User: My target is a bacterial protein containing an SGNH hydrolase-type esterase domain.

Target sequence: MKKTILSILIILTIINATSAQDIARKGKRFLYIGDSITDGNWGEGGAKPSSERNHWDQNHIFGSGYMYLCAAHFMRIFPEQGYVFYNRGISGNALDDLEKRWKDDVLEINPDILSILIGTNDIARYLGSGTDKEFDLVAWDTKYRNLLDLSLEKNPNLKIVLCTPFAYETENLNKQGPWTLRHRLLGECSKIIEKIASDYNAVLVPFDKLYDNLLGRYPDVPTTYWLWDGIHPTAAAHKRMADMWIEKTAVLF

Starting minibinder: MDFFDRFFDELERRNDGFLSPDDFDDEFADEFYEEFGMDINTPEGWRFFAEQLREYAKRNGYDLY

The predicted pose of the binder on its target:
Amino acid sequence: MKKTILSILIILTIINATSAQDIARKGKRFLYIGDSITDGNWGEGGAKPSSERNHWDQNHIFGSGYMYLCAAHFMRIFPEQGYVFYNRGISGNALDDLEKRWKDDVLEINPDILSILIGTNDIARYLGSGTDKEFDLVAWDTKYRNLLDLSLEKNPNLKIVLCTPFAYETENLNKQGPWTLRHRLLGECSKIIEKIASDYNAVLVPFDKLYDNLLGRYPDVPTTYWLWDGIHPTAAAHKRMADMWIEKTAVLF
Amino acid sequence: MDFFDRFFDELERRNDGFLSPDDFDDEFADEFYEEFGMDINTPEGWRFFAEQLREYAKRNGYDLY
């Protein structure tokens, strides 16, 4: 009698906790983290921390970029799945900024699918710093991996999507540092991300390859049609980025 | 004849090889359902479709994106 009652209470407690977690997990959580390219002014925030933004206004919670277009697609085709999409891009962020807010903006959300687009501002800050030191690619790699390790410790079933950073030569970027060095360092960041994706069995979304292909296919269209200042996508480019992200991640479903 | 053959022939004529999720509209979804018994507007059907598309591209030397 007592053992049977205790077993029923343990089962009911486990069922209730499992049911609450299953309901939350049945509506999978898609989290997009990064910088201004992901931000798109979500929550009317500009560069504000996530906690200072509007989290309830359905007109603004996704911002105006590629992650909004991804969310719109999946919400349109899967209306019964209860999927929830979180934008956690913050304008101007580099990898060390993501590290500082990782607990609040990733671990506490506890996503089922995590997408990261970061690196362009790391190189921009380096080029603008006036330092004689080389950009520490090993430290960058190590930090990136540590954030994934923390996330997998939180959720061992986490699906990871890694996007490569990009920039393309424009008059604007040439004023902000030597293009050849920017191009090389972003290429090294992309190689690091490709290796991390392989090592973590993550989905790679190679946005740098997307832009290479767009520029090659449309040689008479200026680069600024896609990246208006050499970094930030136009509406057309955001749509192309969303299309690639949607296709590359189909394997996760 | 492979289900994708006529689709890719038409896509090459129109789009020069760039694919969009918009290329796989409800009419395509209906045709895919008739062929494979899978609804691409479900998570399982979407995954199955993407697997079939990638295998077709691999066999025929197409690059996706």
């Amino acid at each position: 009698m007592k053992k049977t009652i205790l077993s029923i209470l343990i089962i009911l407690t486990i069922i209730n906790a499992t049911s609450a977690q299953d309901i939350a997990r049945k509506g999978k959580r898609f989290l997009y983290i990064g910088d201004s390219i992901t931000d798109g002014n979500w929550g009317e925030g500009g560069a504000k921390p996530s906690s200072e933004r509007n989290h309830w206004d359905q007109n603004h919670i996704f911002g105006s970029g590629y992650m909004y277009l991804c969310a719109a697609h999946f919400m349109r085709i899967f209306p019964e799945q209860g999927y929830v999409f979180y934008n956690r891009g913050i304008s101007g962020n580099a990898l060390d900024d993501l590290e500082k807010r990782w607990k609040d903006d990733v671990l506490e959300i506890n996503p089922d699918i995590l997408s990261i687009l970061i690196g362009t501002n790391d190189i921009a800050r380096y080029l603008g710093s006036g330092t004689d030191k080389e950009f520490d690619l090993v430290a960058w790699d190590t930090k990136y991996r540590n954030l994934l390790d923390l996330s997998l410790e939180k959720n061992p079933n986490l699906k990871i999507v890694l996007c490569t950073p990009f920039a393309y030569e424009t008059e604007n970027l040439n004023k902000q540092g030597p293009w050849t060095l920017r191009h090389r360092l972003l290429g090294e960041c992309s190689k690091i991300i490709e290796k991390i994706a392989s090592d973590y069995n993550a989905v790679l979304v190679p946005f740098d390859k997307l832009y290479d292909n767009l520029l090659g296919r449309y040689p008479d269209v200026p680069t600024t049609y896609w990246l208006w200042d050499g970094i930030h996508p136009t509406a057309a480019a955001h749509k192309r980025m969303a299309d690639m992200w949607i296709e590359k991640t189909a394997v996760l479903f | 004849m492979d289900f994708f053959d006529r689709f890719f022939d038409e896509l090459e004529r129109r789009n020069d090889g760039f694919l969009s999720p918009d290329d796989f509209d409800d009419e395509f979804a209906d045709e895919f359902y008739e062929e494979f018994g899978m609804d691409i507007n479900t998570p399982e059907g979407w995954r199955f479709f993407a697997e079939q598309l990638r295998e077709y591209a691999k066999r025929n030397g197409y690059d996706l994106y």

What is the site like?

Advisor: It is mostly helical, mixing hydrophobic target residues such as I77, F78 and I246 with charged ones such as R217, K239, D243 and E247. All structures and binding effects here are computed predictions, not measurements.

User: Trial 1 is P21A+P43T+R54Y, in a binder loop and helix 3. The start has no reliable pose, so the original contacts are unknown. Is this a predicted upgrade or downgrade?

Advisor: A downgrade. The variant cannot be placed reliably either, so contacts offer no explanation.

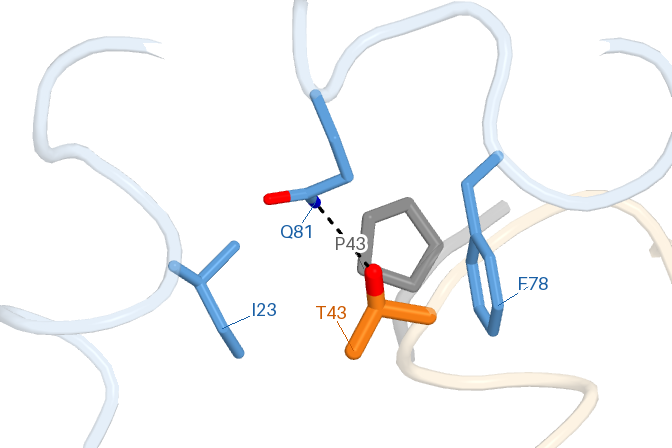
P43T near target I23, F78 and Q81, with the old binder overlaid on the new pose, the old side chain gray, the new one orange and target residues blue. Throughout, dashed lines are the polar contacts of just the one model drawn; the discussion ignores those that don't recur across predictions.

User: Trial 2 is S20D+R47V+Y65I, at two loop positions and one in helix 3, again without known contacts. How does predicted binding shift, if at all?

Advisor: It shifts downward. The pose stays uncertain, and no single mutation can be blamed.

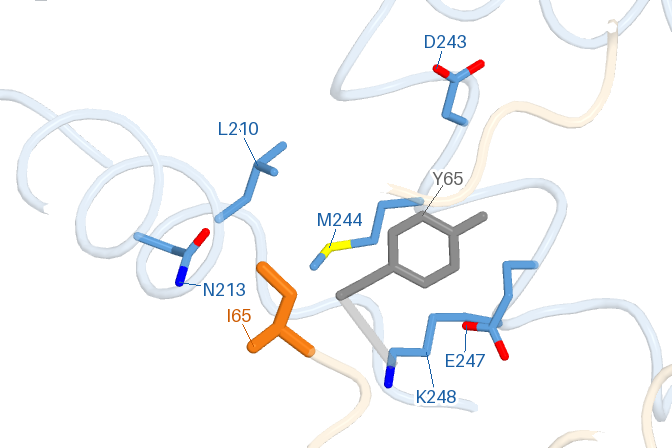
Y65I with target L210, N213, D243, M244, E247 and K248.

User: Trial 3, L19I, swaps a loop leucine with unknown partners for its isomer. Is modeled binding enhanced?

Advisor: No, essentially unaltered, so the start stays. I19 makes no consistent contact with the target, which may be why the swap matters little.

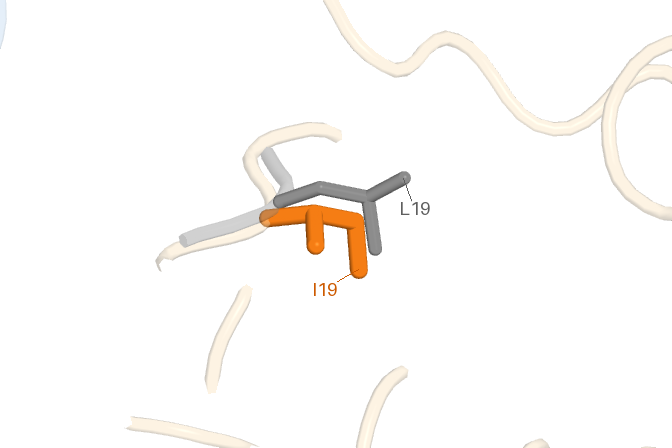
L19I, with no target residue near enough to draw.

User: Trial 4 is P43R alone, replacing a helix 3 proline whose contacts are unknown. Would it be preferred over the running best?

Advisor: No, the start is predicted to bind better. Without a dependable pose for either, the cause is unclear.

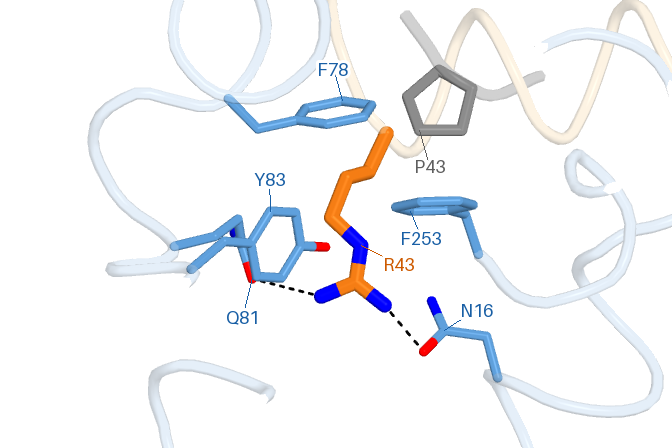
P43R with target N16, F78, Q81, Y83 and F253.

User: Trial 5, D16G+S20D, changes two loop residues with no established partners. Upgrade or downgrade?

Advisor: A predicted downgrade. A negative charge moves along the loop and glycine adds flexibility, but the pose is too uncertain to link either to the loss.

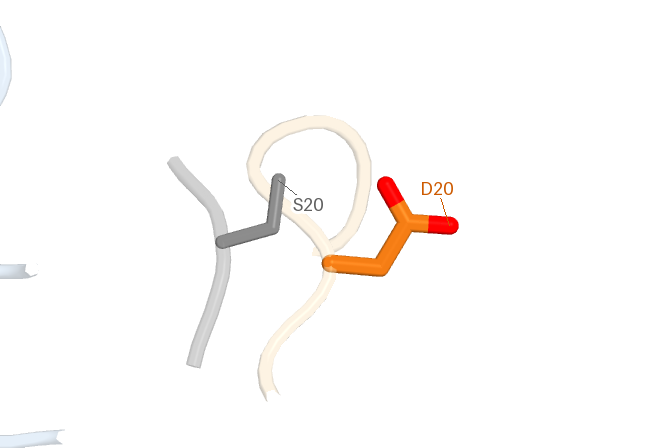
S20D, with the old binder overlaid on the new pose and no target residue within drawing range.

User: Trial 6, D30E, lengthens an acidic side chain in helix 2, its contacts also unknown. Does predicted binding shift?

Advisor: It shifts upward, and D30E joins the running best. The binder now has a credible pose, yet E30 has no stable contact with the target, so contacts do not explain the gain.

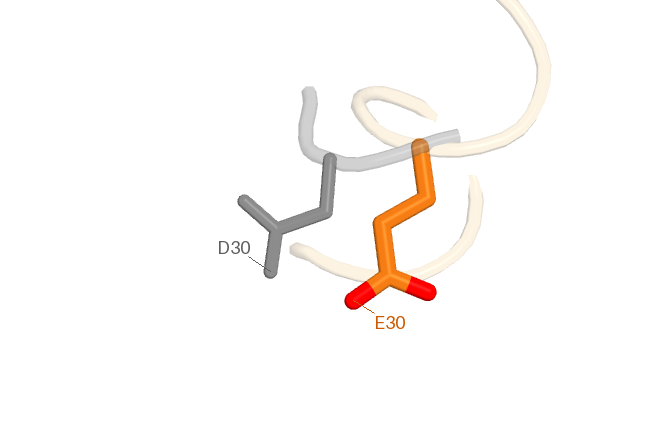
D30E, with no target residue close enough to show.

User: Trial 7 is F18D. In the running best, this loop phenylalanine rests against target L210, N213, L214, R217 and R240. Is binding enhanced?

Advisor: No, it is predicted to be greatly diminished, and F18 stays. The variant has no reliable pose. The ring probably covers the leucines and the arginines' hydrocarbon stems, which a short, charged aspartate does poorly.

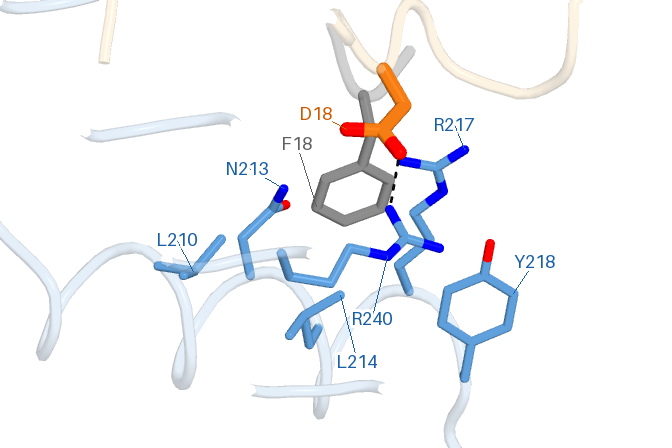
F18D with target L210, N213, L214, R217, Y218 and R240.

User: Trial 8, F18Y+D22T, changes that same ring and a loop aspartate that forms a salt bridge with target K239 but lies near target D243. Would it be preferred over the running best?

Advisor: Yes, it is predicted to bind better, and both mutations carry forward. Y18 lies against target R240 and hydrogen-bonds to D243. T22 meets target H73, hydrogen-bonds to K239 and makes a backbone hydrogen bond to R76.

The pose shifts too. Binder S20, P21 and F24 gain contacts with target K239, E247 and H73, respectively, while binder L19, P21 and A50 lose theirs with E247, H73 and A250. Relieving repulsion near D243 plausibly helps, though neither mutation is tested alone.

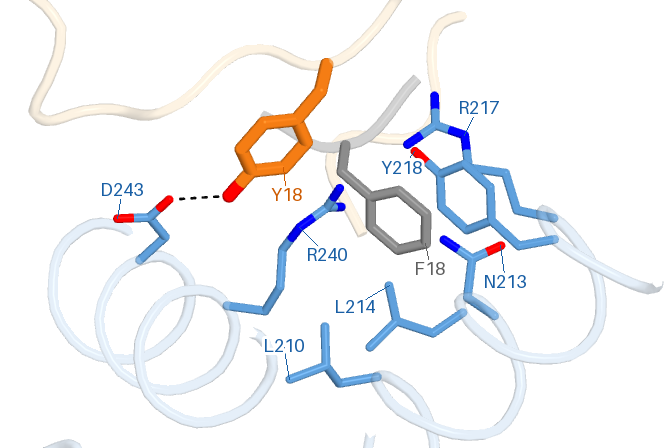
F18Y with target L210, N213, L214, R217, R240 and D243.

User: Trial 9 is P21A+T22S+K58E. P21 sits against target D243, I246 and E247, T22 has the contacts just described, and K58 in helix 3 has no regular partner. Is this an upgrade or a downgrade?

Advisor: A large predicted downgrade, with no trustworthy pose left. Trimming two neighboring loop side chains may remove needed packing, although the charge reversal at 58 could contribute.

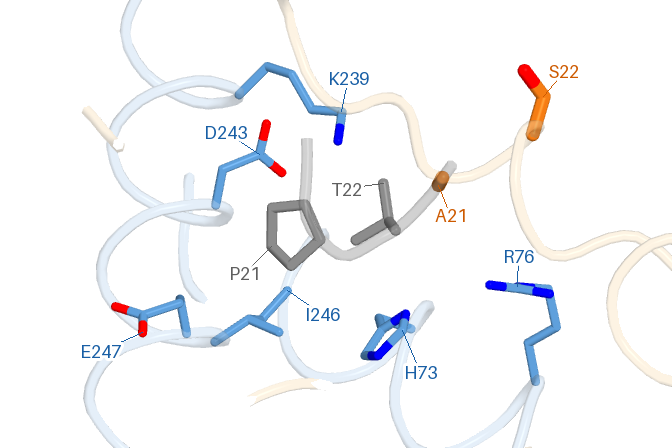
P21A+T22S overlaid on the earlier pose, with target H73, R76, K239, D243, I246 and E247.

User: Trial 10 is P21V+N41Y+G61D, all in loops. P21 touches target D243, I246 and E247, N41 touches I77, and G61 has no consistent contact. Which way does predicted binding move, if at all?

Advisor: Upward, and all three enter the running best. V21 packs against target I246 and E247, Y41 meets I77, and D61 has no steady partner. Binder T22, R54 and D63 gain packing with target I246, E247 and R217, respectively, while binder Y18 leaves R240 and S20 loses its hydrogen bonds to K239 and D243. Better coverage of the target's isoleucines may explain the gain, but the credit cannot be divided.

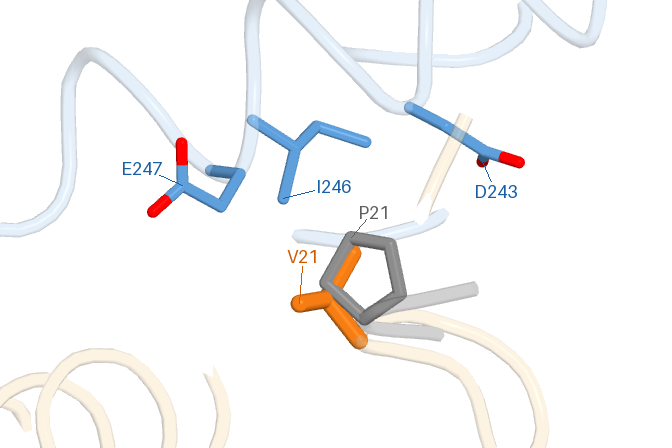
P21V with target D243, I246 and E247.

User: Trial 11 is V21S+T42Y. V21 lies against target I246 and E247, while loop residue T42 only grazes F78. Does this enhance binding?

Advisor: No, modeled binding falls sharply. S21 merely brushes target H73, I246 and E247, and Y42 hydrogen-bonds to E80. Binder L64 gains contact with target E247, while Y65 switches its hydrogen bond from E247 to K248. Lost nonpolar packing at 21 is a likely cause, though the bulkier Y42 may share the blame.

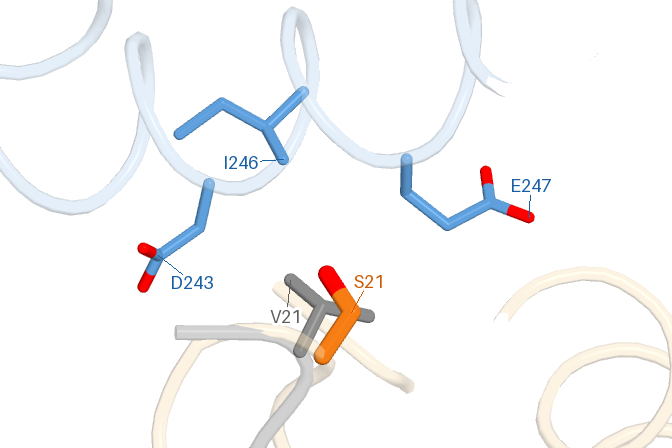
V21S with target D243, I246 and E247.

User: Trial 12 is W46F, in helix 3. The tryptophan nestles among target H73, F74, I77, F78, I246 and F253. Would the variant be preferred?

Advisor: No; neither is predicted to bind better, so W46 stays. F46 keeps target I77, F78 and I246 and adds A250, but loses the rest. Binder D16, Y18 and S20 gain contacts, while T22, F24 and R54 lose some. A smaller aromatic ring seems sufficient, perhaps helped by those adjustments.

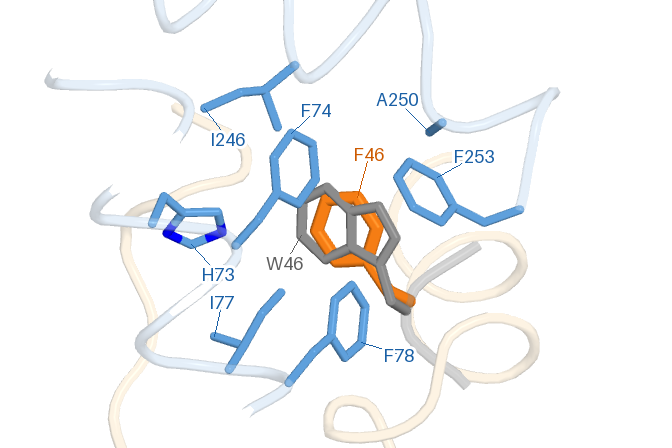
W46F with target H73, F74, I77, F78, I246, A250 and F253.

User: Trial 13 is T22E+Y41N+D63F. T22 touches target H73 and I246 and hydrogen-bonds to K239 and D243. Y41 rests on target I77, and loop residue D63 forms a salt bridge with R217. Upgrade or downgrade?

Advisor: A large downgrade in predicted binding, and the pose becomes uncertain. E22 returns negative charge to the vicinity of target D243, N41 offers less packing surface, and F63 cannot form the salt bridge. Any of these could matter.

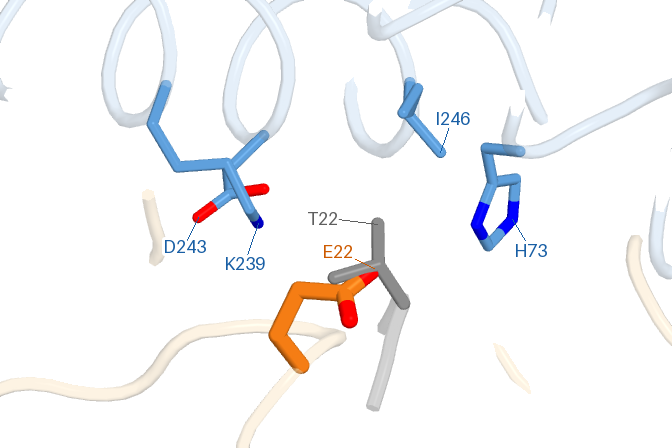
T22E with target H73, K239, D243 and I246.

User: Trial 14 is T22D+I40V+W46F. T22 and W46 have the partners already described, and loop residue I40 lightly contacts target I77 and F78. How does predicted binding shift?

Advisor: Steeply downward, with no dependable pose. Since W46F alone is about neutral, suspicion falls on T22D, which could restore repulsion with target D243. An effect of I40V, or of the combination, remains possible.

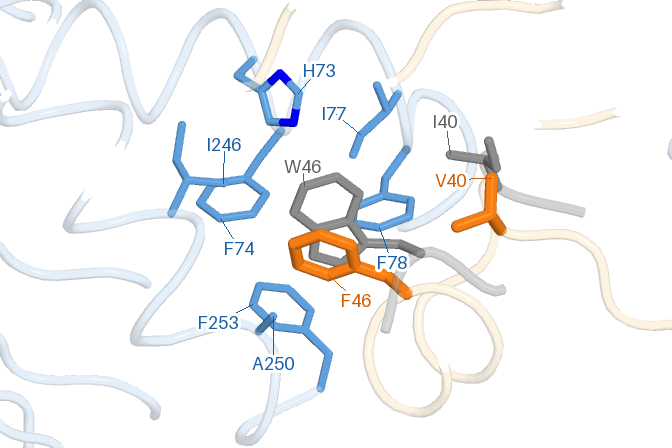
W46F+I40V with target H73, F74, I77, F78, I246, A250 and F253.

User: Trial 15 is T42M+D63E. T42 skims target F78, while D63 packs and pairs its charge with R217. Is binding enhanced?

Advisor: No, it is predicted to be much diminished. M42 only brushes target F78 and Q81, and E63 only brushes N213 and R217, without the salt bridge. Binder F24 and Y65 lose backbone hydrogen bonds to target R76 and R217, and R54 loses packing against E247, although L64 gains contact with E247 and Y65 with N213. Side-chain length may matter as well as charge at 63, but T42M clouds that inference.

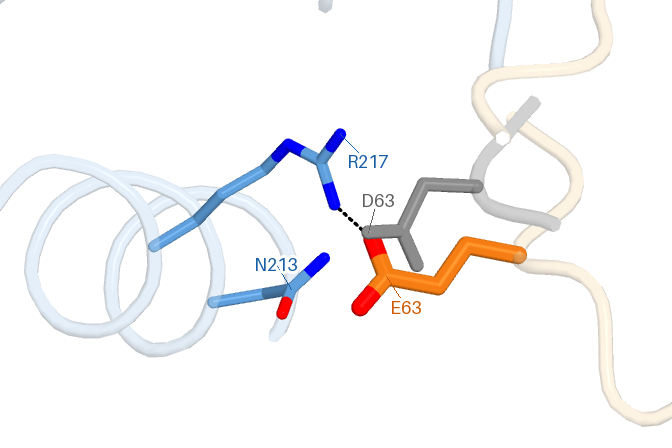
D63E with target N213 and R217.

User: Which design is best overall, and what does this target want?

Advisor: The trial 10 design, carrying F18Y+P21V+D22T+D30E+N41Y+G61D, has a confidently modeled interface and is predicted to bind far better than the start.

Its sequence: MDFFDRFFDELERRNDGYLSVTDFDDEFAEEFYEEFGMDIYTPEGWRFFAEQLREYAKRNDYDLY

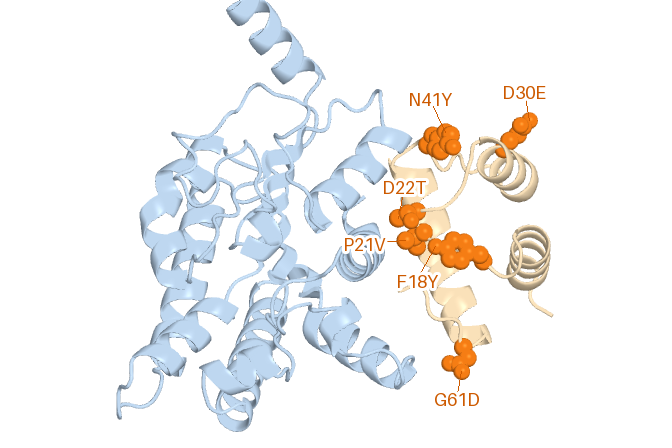
The final complex, with the target pale blue, the binder pale orange and side chains that differ from the start as orange spheres.

The predictions favor a compact nonpolar residue at binder position 21, against target I246 and E247, and a neutral hydrogen-bonding threonine at 22, beside K239 and D243. They also favor an aromatic ring at 18, accept tryptophan or phenylalanine at 46 against the hydrophobic patch around target I77 and F78, and appear to prefer aspartate at 63 for R217. Glutamate at 30 helps for reasons the contacts do not reveal.

Binder F24, Y41 and P43 extend the packing around that patch, R47 reaches target A250, V251 and F253, R54 forms a salt bridge with E247, and Y65 lies against L210 and M244. No trial isolates these contacts within a reliable pose.

The predictions disfavor aspartate at 18 and, on evidence from combined mutations only, acids at 22, smaller side chains at 21 and 22, bulkier ones at 42, and replacing D63.